Mutating a nanobody against a strand-rich face of LptC

A glutamate stands out as the only acidic residue in the site studied here, a surface of β-strands and adjoining loops rich in threonines and hydrophobic side chains. The target was the LPS export ABC transporter periplasmic protein LptC from Chlorobiales, and the binder was a nanobody. All structures were predicted, and the binding outcomes were computed from their interfaces rather than measured.

Target sequence: MKKTPFALLLLVFSTTFFACSSKDSRPKIQTTYIGDNAPVQETWNAEVTFSDSGRVKAILHIKHSAQYRRRNLDEREIDGGFRVDFYNRQGEFTTVLTAERAKIHPSNDMEAFENVVITSNDSTIVRTDYMKWSHNEQKISSNKFVTITKPNEVLRGYGFESDQNMKHYRIFRASGETTIEDDTK

Starting nanobody: QVQLQESGGGLVQAGGSLRLSCAASGSTLRLNVMGWYRQAPGKEREFVAGILILGKTNYADSVKGRFTISRDNDTVYLQMNSLKPEDTAVYYCAAALAIEDWRDFEPDYWGQGTQVTVSS

Computed backbone of the complex, before any changes:
Amino acid sequence: MKKTPFALLLLVFSTTFFACSSKDSRPKIQTTYIGDNAPVQETWNAEVTFSDSGRVKAILHIKHSAQYRRRNLDEREIDGGFRVDFYNRQGEFTTVLTAERAKIHPSNDMEAFENVVITSNDSTIVRTDYMKWSHNEQKISSNKFVTITKPNEVLRGYGFESDQNMKHYRIFRASGETTIEDDTK
Amino acid sequence: QVQLQESGGGLVQAGGSLRLSCAASGSTLRLNVMGWYRQAPGKEREFVAGILILGKTNYADSVKGRFTISRDNDTVYLQMNSLKPEDTAVYYCAAALAIEDWRDFEPDYWGQGTQVTVSS
Repeated sequence: MKKTPFALLLLVFSTTFFACSSKDSRPKIQTTYIGDNAPVQETWNAEVTFSDSGRVKAILHIKHSAQYRRRNLDEREIDGGFRVDFYNRQGEFTTVLTAERAKIHPSNDMEAFENVVITSNDSTIVRTDYMKWSHNEQKISSNKFVTITKPNEVLRGYGFESDQNMKHYRIFRASGETTIEDDTK
Repeated sequence: QVQLQESGGGLVQAGGSLRLSCAASGSTLRLNVMGWYRQAPGKEREFVAGILILGKTNYADSVKGRFTISRDNDTVYLQMNSLKPEDTAVYYCAAALAIEDWRDFEPDYWGQGTQVTVSS
């Protein structure tokens, strides 16, 4: 009996299909619960590149992802922590977002939940419990409490909008404090 | 859960060099800061150096110019040059999931520590 060869043969030729498997994502079937809201696909330790016209815009690193199909809607849900590396139009690595959970919609709009931290290459840190990326507007936003910390400034507010590279942002219902760091001597 | 494992400590003469390494394992995607603290006998644990996920660094004044921190994904290094007897301490790797200010991070995870001894 040749158990080894057919794996190799498949690689050599096959096509195969392999369609059948999520080898790494065998669902734990609770045999009596057909029709539960089980995912149609699960993935662990994945990396997803988002590009626009051949230019890398973001790289998403995921611990666990599950895809659901509900009434012809495909949604991806991420849990266990994730990280997004953002690049500007010059291909420079500018911004990192981390959070515990996310949703990715069919439109490629994204929502991040729980302990959202955004770090920029100019040392700006944004903290919130919710952040949305609007695909059509190319903006990130939150309607929750947001803290923005810079070397000499802390701002707090309820509501936030920015471009995805944190070049221009607004914070709403804001308060804060500024430490004046003076170069004149 | 995150685990931090240091290596590279040891005994060295004053003026010498050592390189510490720290590897993070487990759920490491959210480690926004990694860094080093040290504790000399009879003293409180003190900050040595930190590095953000985007590479920005911060150093304690006592080590500026002699120590260099660097980071490659989930491994952080501390190159220690021109070592002095007062650098003798247990060096601890540290990491944080969330920070409010990168210069003043509070570690969520600690390593077991590695001994550095600088003899005169």

Residues are numbered sequentially along each chain, without an antibody numbering scheme. Both chains have a Glu100, the target's being the glutamate just described. Each round compared one nanobody mutation with the parent, the best design up to that point.

The first round, Arg30Gly in CDR1, greatly reduced predicted binding. The arginine had formed a salt bridge with target Glu100 and lain against Gly81, Thr98 and Ala99. Glycine has no side chain to supply these contacts, which may be why the variant could not be placed reliably on the target.

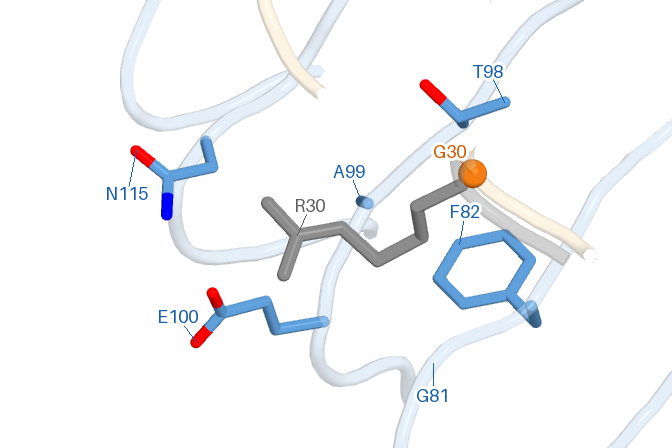
Arg30Gly near Gly81, Thr98, Ala99 and Glu100, with the old side chain in gray, the new residue in orange and target residues in blue. Dashes in these pictures mark polar contacts in a single prediction; the text counts only contacts that most of the models share.

With Asp101Phe in CDR3, predicted affinity was lower. The aspartate had rested against target Thr149, and the variant's binding mode was uncertain. A bulky ring may suit this spot less well than a small polar group, although that contact alone does not explain the result.

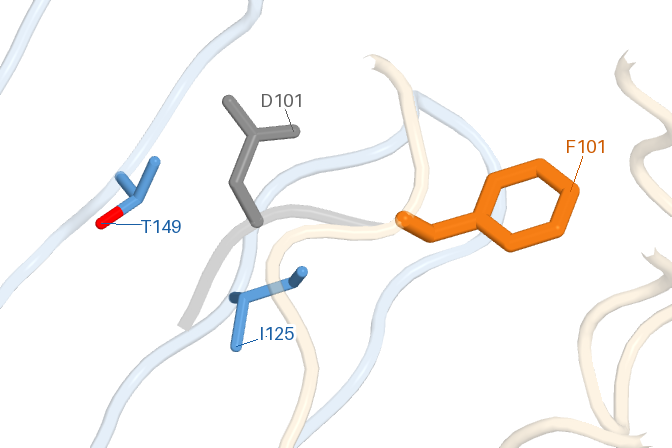
Asp101Phe near target Ile125 and Thr149, with the variant overlaid on the parent's pose.

Ile99Pro, also in CDR3, improved predicted binding and became the parent. The isoleucine had leaned on target Ile125, whereas proline only grazed Ile125 and Arg127. Lighter contact does not account for a gain, but proline restricts the backbone and may have steadied the loop in a useful shape.

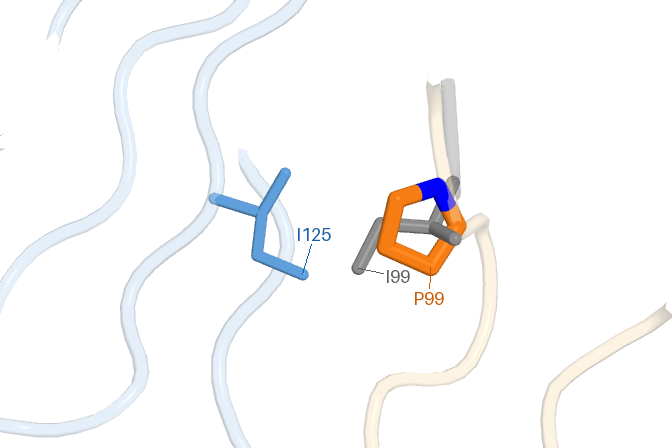
Ile99Pro beside target Ile125.

Arg30Ser was expected to reduce affinity sharply. The arginine's salt bridge to target Glu100 and its contacts with Gly81, Thr98 and Ala99 gave way to an ill-defined complex. Serine can donate a hydrogen bond, but it was probably too short to reach the glutamate.

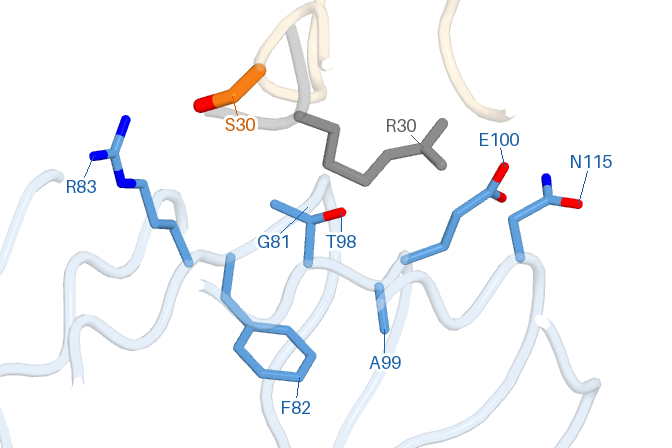
Arg30Ser near target Gly81, Thr98, Ala99 and Glu100.

In CDR2, Leu52Arg lowered predicted affinity. The leucine had just reached target Thr119, while the arginine brushed Ser120, Ser123 and Ile125. Elsewhere, nanobody Ile53 gained contact with target Phe93, and Pro99 settled against Ile125 and made a backbone hydrogen bond to Arg127. These additions brought no net benefit, perhaps because the new charge had no acidic partner.

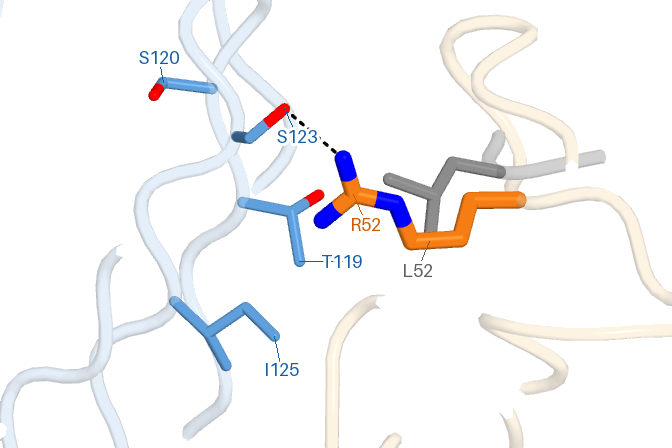
Leu52Arg near target Thr119, Ser120, Ser123 and Ile125.

Predicted binding was severely reduced by Asn32Gly in CDR1. The asparagine had been hydrogen-bonded to target Thr98, and with glycine no dependable arrangement emerged. Losing that bond, and perhaps loosening the loop, could explain the fall.

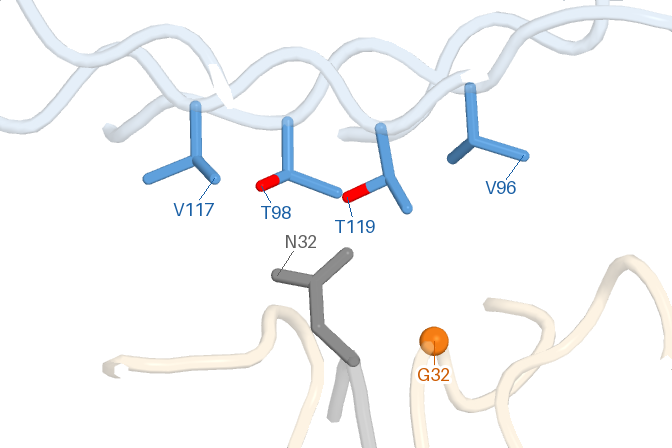
Asn32Gly facing target Val96, Thr98, Val117 and Thr119.

Glu100Pro in the nanobody's CDR3 left predicted binding essentially unchanged, and the parent was retained. The glutamate had lain against target Arg127 without a salt bridge, and proline made only glancing contact with Arg127 and Thr149. The acidic side chain therefore seemed to contribute little.

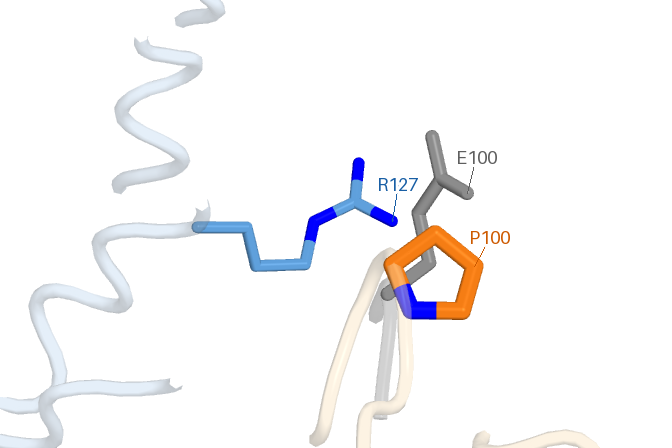
Nanobody Glu100Pro beside target Arg127.

For Arg30Asp, predicted affinity was lower than the parent's. The salt bridge was replaced by a negative charge close to target Glu100, a pairing likely to repel. The complex remained well defined, with nanobody Asn32 gaining a hydrogen bond to target Thr119 and Leu54 reaching Asn121, but these contacts apparently did not compensate.

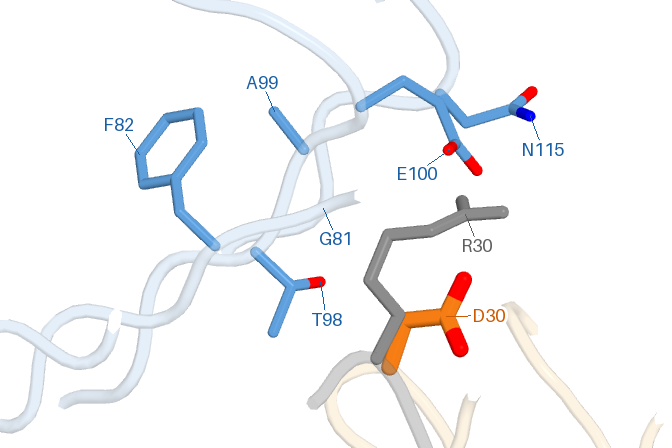
Arg30Asp near target Gly81, Thr98, Ala99 and Glu100.

Leu54Ser in CDR2 caused a large drop in predicted binding. The leucine had nestled among target Phe93, Thr94, Thr95, Val96, Thr119 and Ser120, and the serine variant had no convincing docked position. A small hydroxyl side chain would leave much of this patch uncovered, suggesting that leucine served as a hydrophobic anchor.

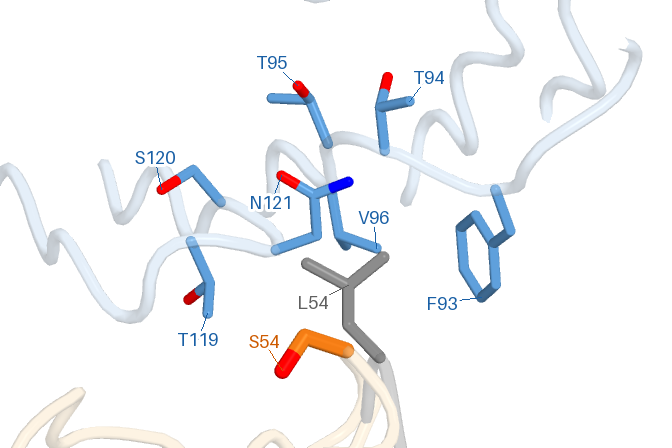
Leu54Ser near target Phe93, Thr94, Thr95, Val96, Thr119 and Ser120, with the variant overlaid on the parent's pose.

Predicted affinity was far lower with Leu29Arg in CDR1. The leucine had fitted against target His61, Ile62 and Lys63, whereas the variant's placement was unresolved. Arginine would bring a long, positively charged side chain to a partly nonpolar patch beside a lysine, probably a poor match in both shape and charge.

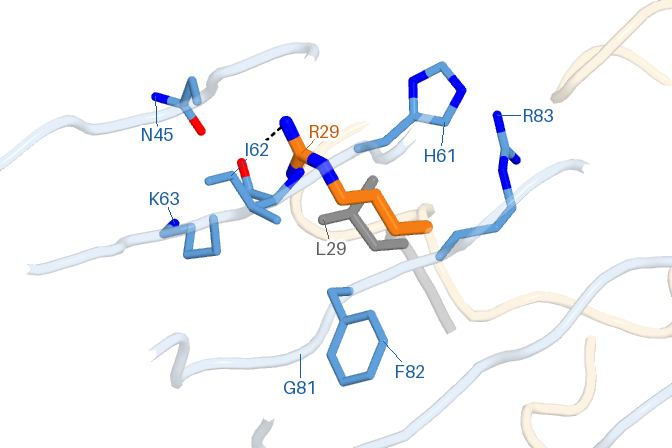
Leu29Arg near target His61, Ile62, Lys63 and Phe82.

Arg30Asn was expected to enhance affinity and was carried forward. Asparagine kept the contact with target Thr98, gave up those with Gly81 and Ala99, and exchanged the salt bridge to Glu100 for a hydrogen bond. Nanobody Ala98 also gained a backbone hydrogen bond to target Arg127. Taken with glycine, serine and aspartate, this suggested that position 30 needed a hydrogen-bond donor long enough to reach the glutamate, but not necessarily a positive charge. The contacts did not settle why asparagine surpassed arginine.

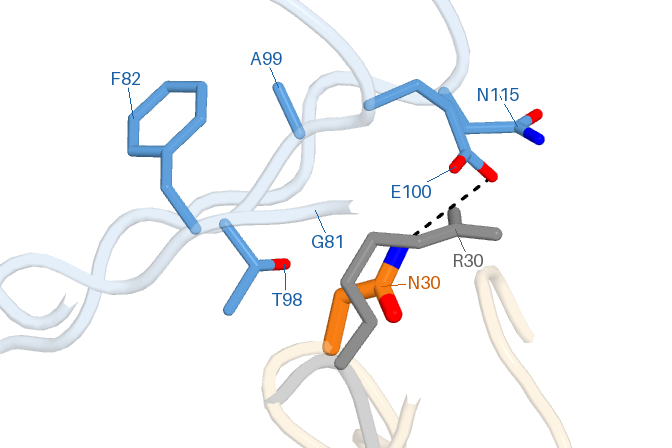
Arg30Asn near target Gly81, Thr98, Ala99 and Glu100.

Leu29Phe reduced predicted binding. Phenylalanine preserved the leucine's contacts with target His61, Ile62, Lys63 and Phe82 but lost the one with Gly81. Given the arginine result, the patch appeared to prefer a nonpolar side chain, with branched leucine fitting better than a larger, flat ring.

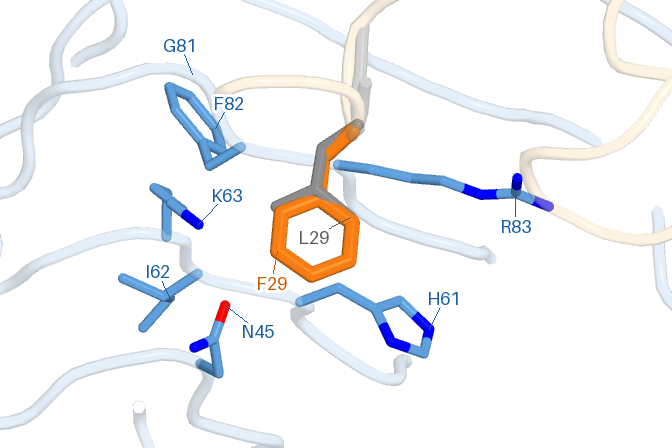
Leu29Phe near target His61, Ile62, Lys63, Gly81 and Phe82.

Asn32Asp gave a much lower predicted affinity. The asparagine had hydrogen-bonded to target Thr98 and touched Val117, but the variant could not be positioned with any certainty. Aspartate has nearly the same shape, so the likely causes were the loss of the amide donor and the cost of burying a charge.

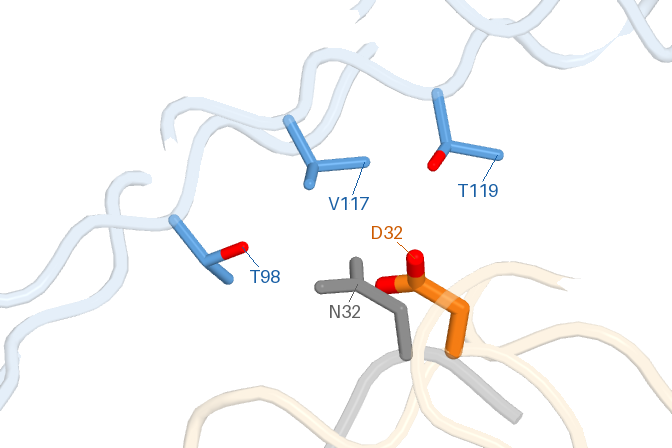
Asn32Asp facing target Thr98, Val117 and Thr119.

Predicted binding was improved by Asn32Gln, which joined the parent. Where asparagine had bonded only to target Thr98 and touched Val117, glutamine hydrogen-bonded to Thr98, Thr119 and the backbone of Val117 while lying against each of them. Nanobody Ile53 lost contact with target Thr119. The extra methylene probably carried the neutral amide, which neither glycine nor aspartate offered, within reach of more partners.

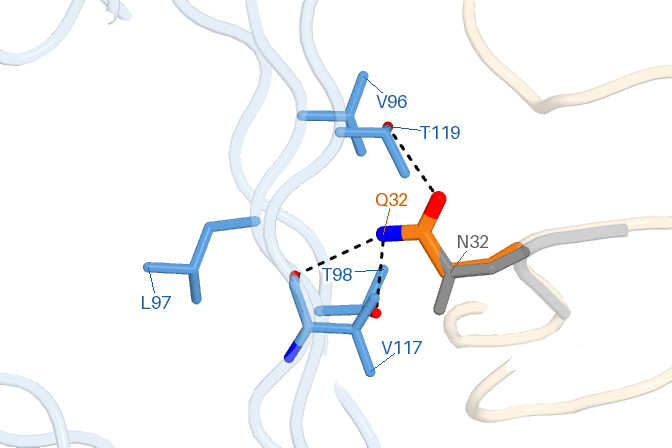
Asn32Gln facing target Thr98, Val117 and Thr119.

Trp102Phe in CDR3 made no appreciable difference to predicted affinity and was not adopted. Tryptophan had rested on target Ile125, while the smaller ring only skimmed Ile125 and Ser123. Close packing by the indole thus appeared dispensable, at least with another aromatic residue in its place.

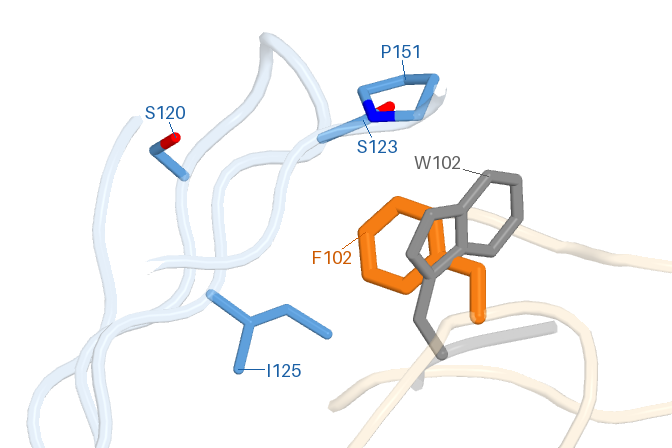
Trp102Phe near target Ser123 and Ile125.

The best design overall was Arg30Asn + Asn32Gln + Ile99Pro. Its predicted affinity was far higher than that of the starting nanobody, and its interface was modelled with confidence.

Final nanobody: QVQLQESGGGLVQAGGSLRLSCAASGSTLNLQVMGWYRQAPGKEREFVAGILILGKTNYADSVKGRFTISRDNDTVYLQMNSLKPEDTAVYYCAAALAPEDWRDFEPDYWGQGTQVTVSS

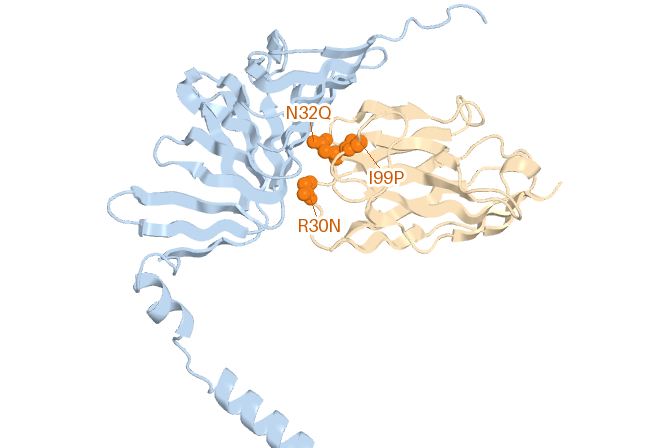
The final complex, with the target in pale blue, the nanobody in pale orange and the side chains that differ from the start as orange spheres.

Taken together, the predictions favored an interface carried by nanobody positions 29, 30, 32 and 54. Leucine was preferred at 29, against target His61, Ile62, Lys63 and Phe82, and at 54, on the patch around Phe93 and Val96. Between these anchors, neutral amides did best: asparagine at 30 for target Glu100, and glutamine at 32 for Thr98, Thr119 and the Val117 backbone. In CDR3, proline was favored at 99, and positions 100 and 102 tolerated the substitutions tried. The predictions argued against glycine or aspartate at 30 and 32, serine at 30 and 54, arginine at 29 and 52, and phenylalanine at 29 and 101.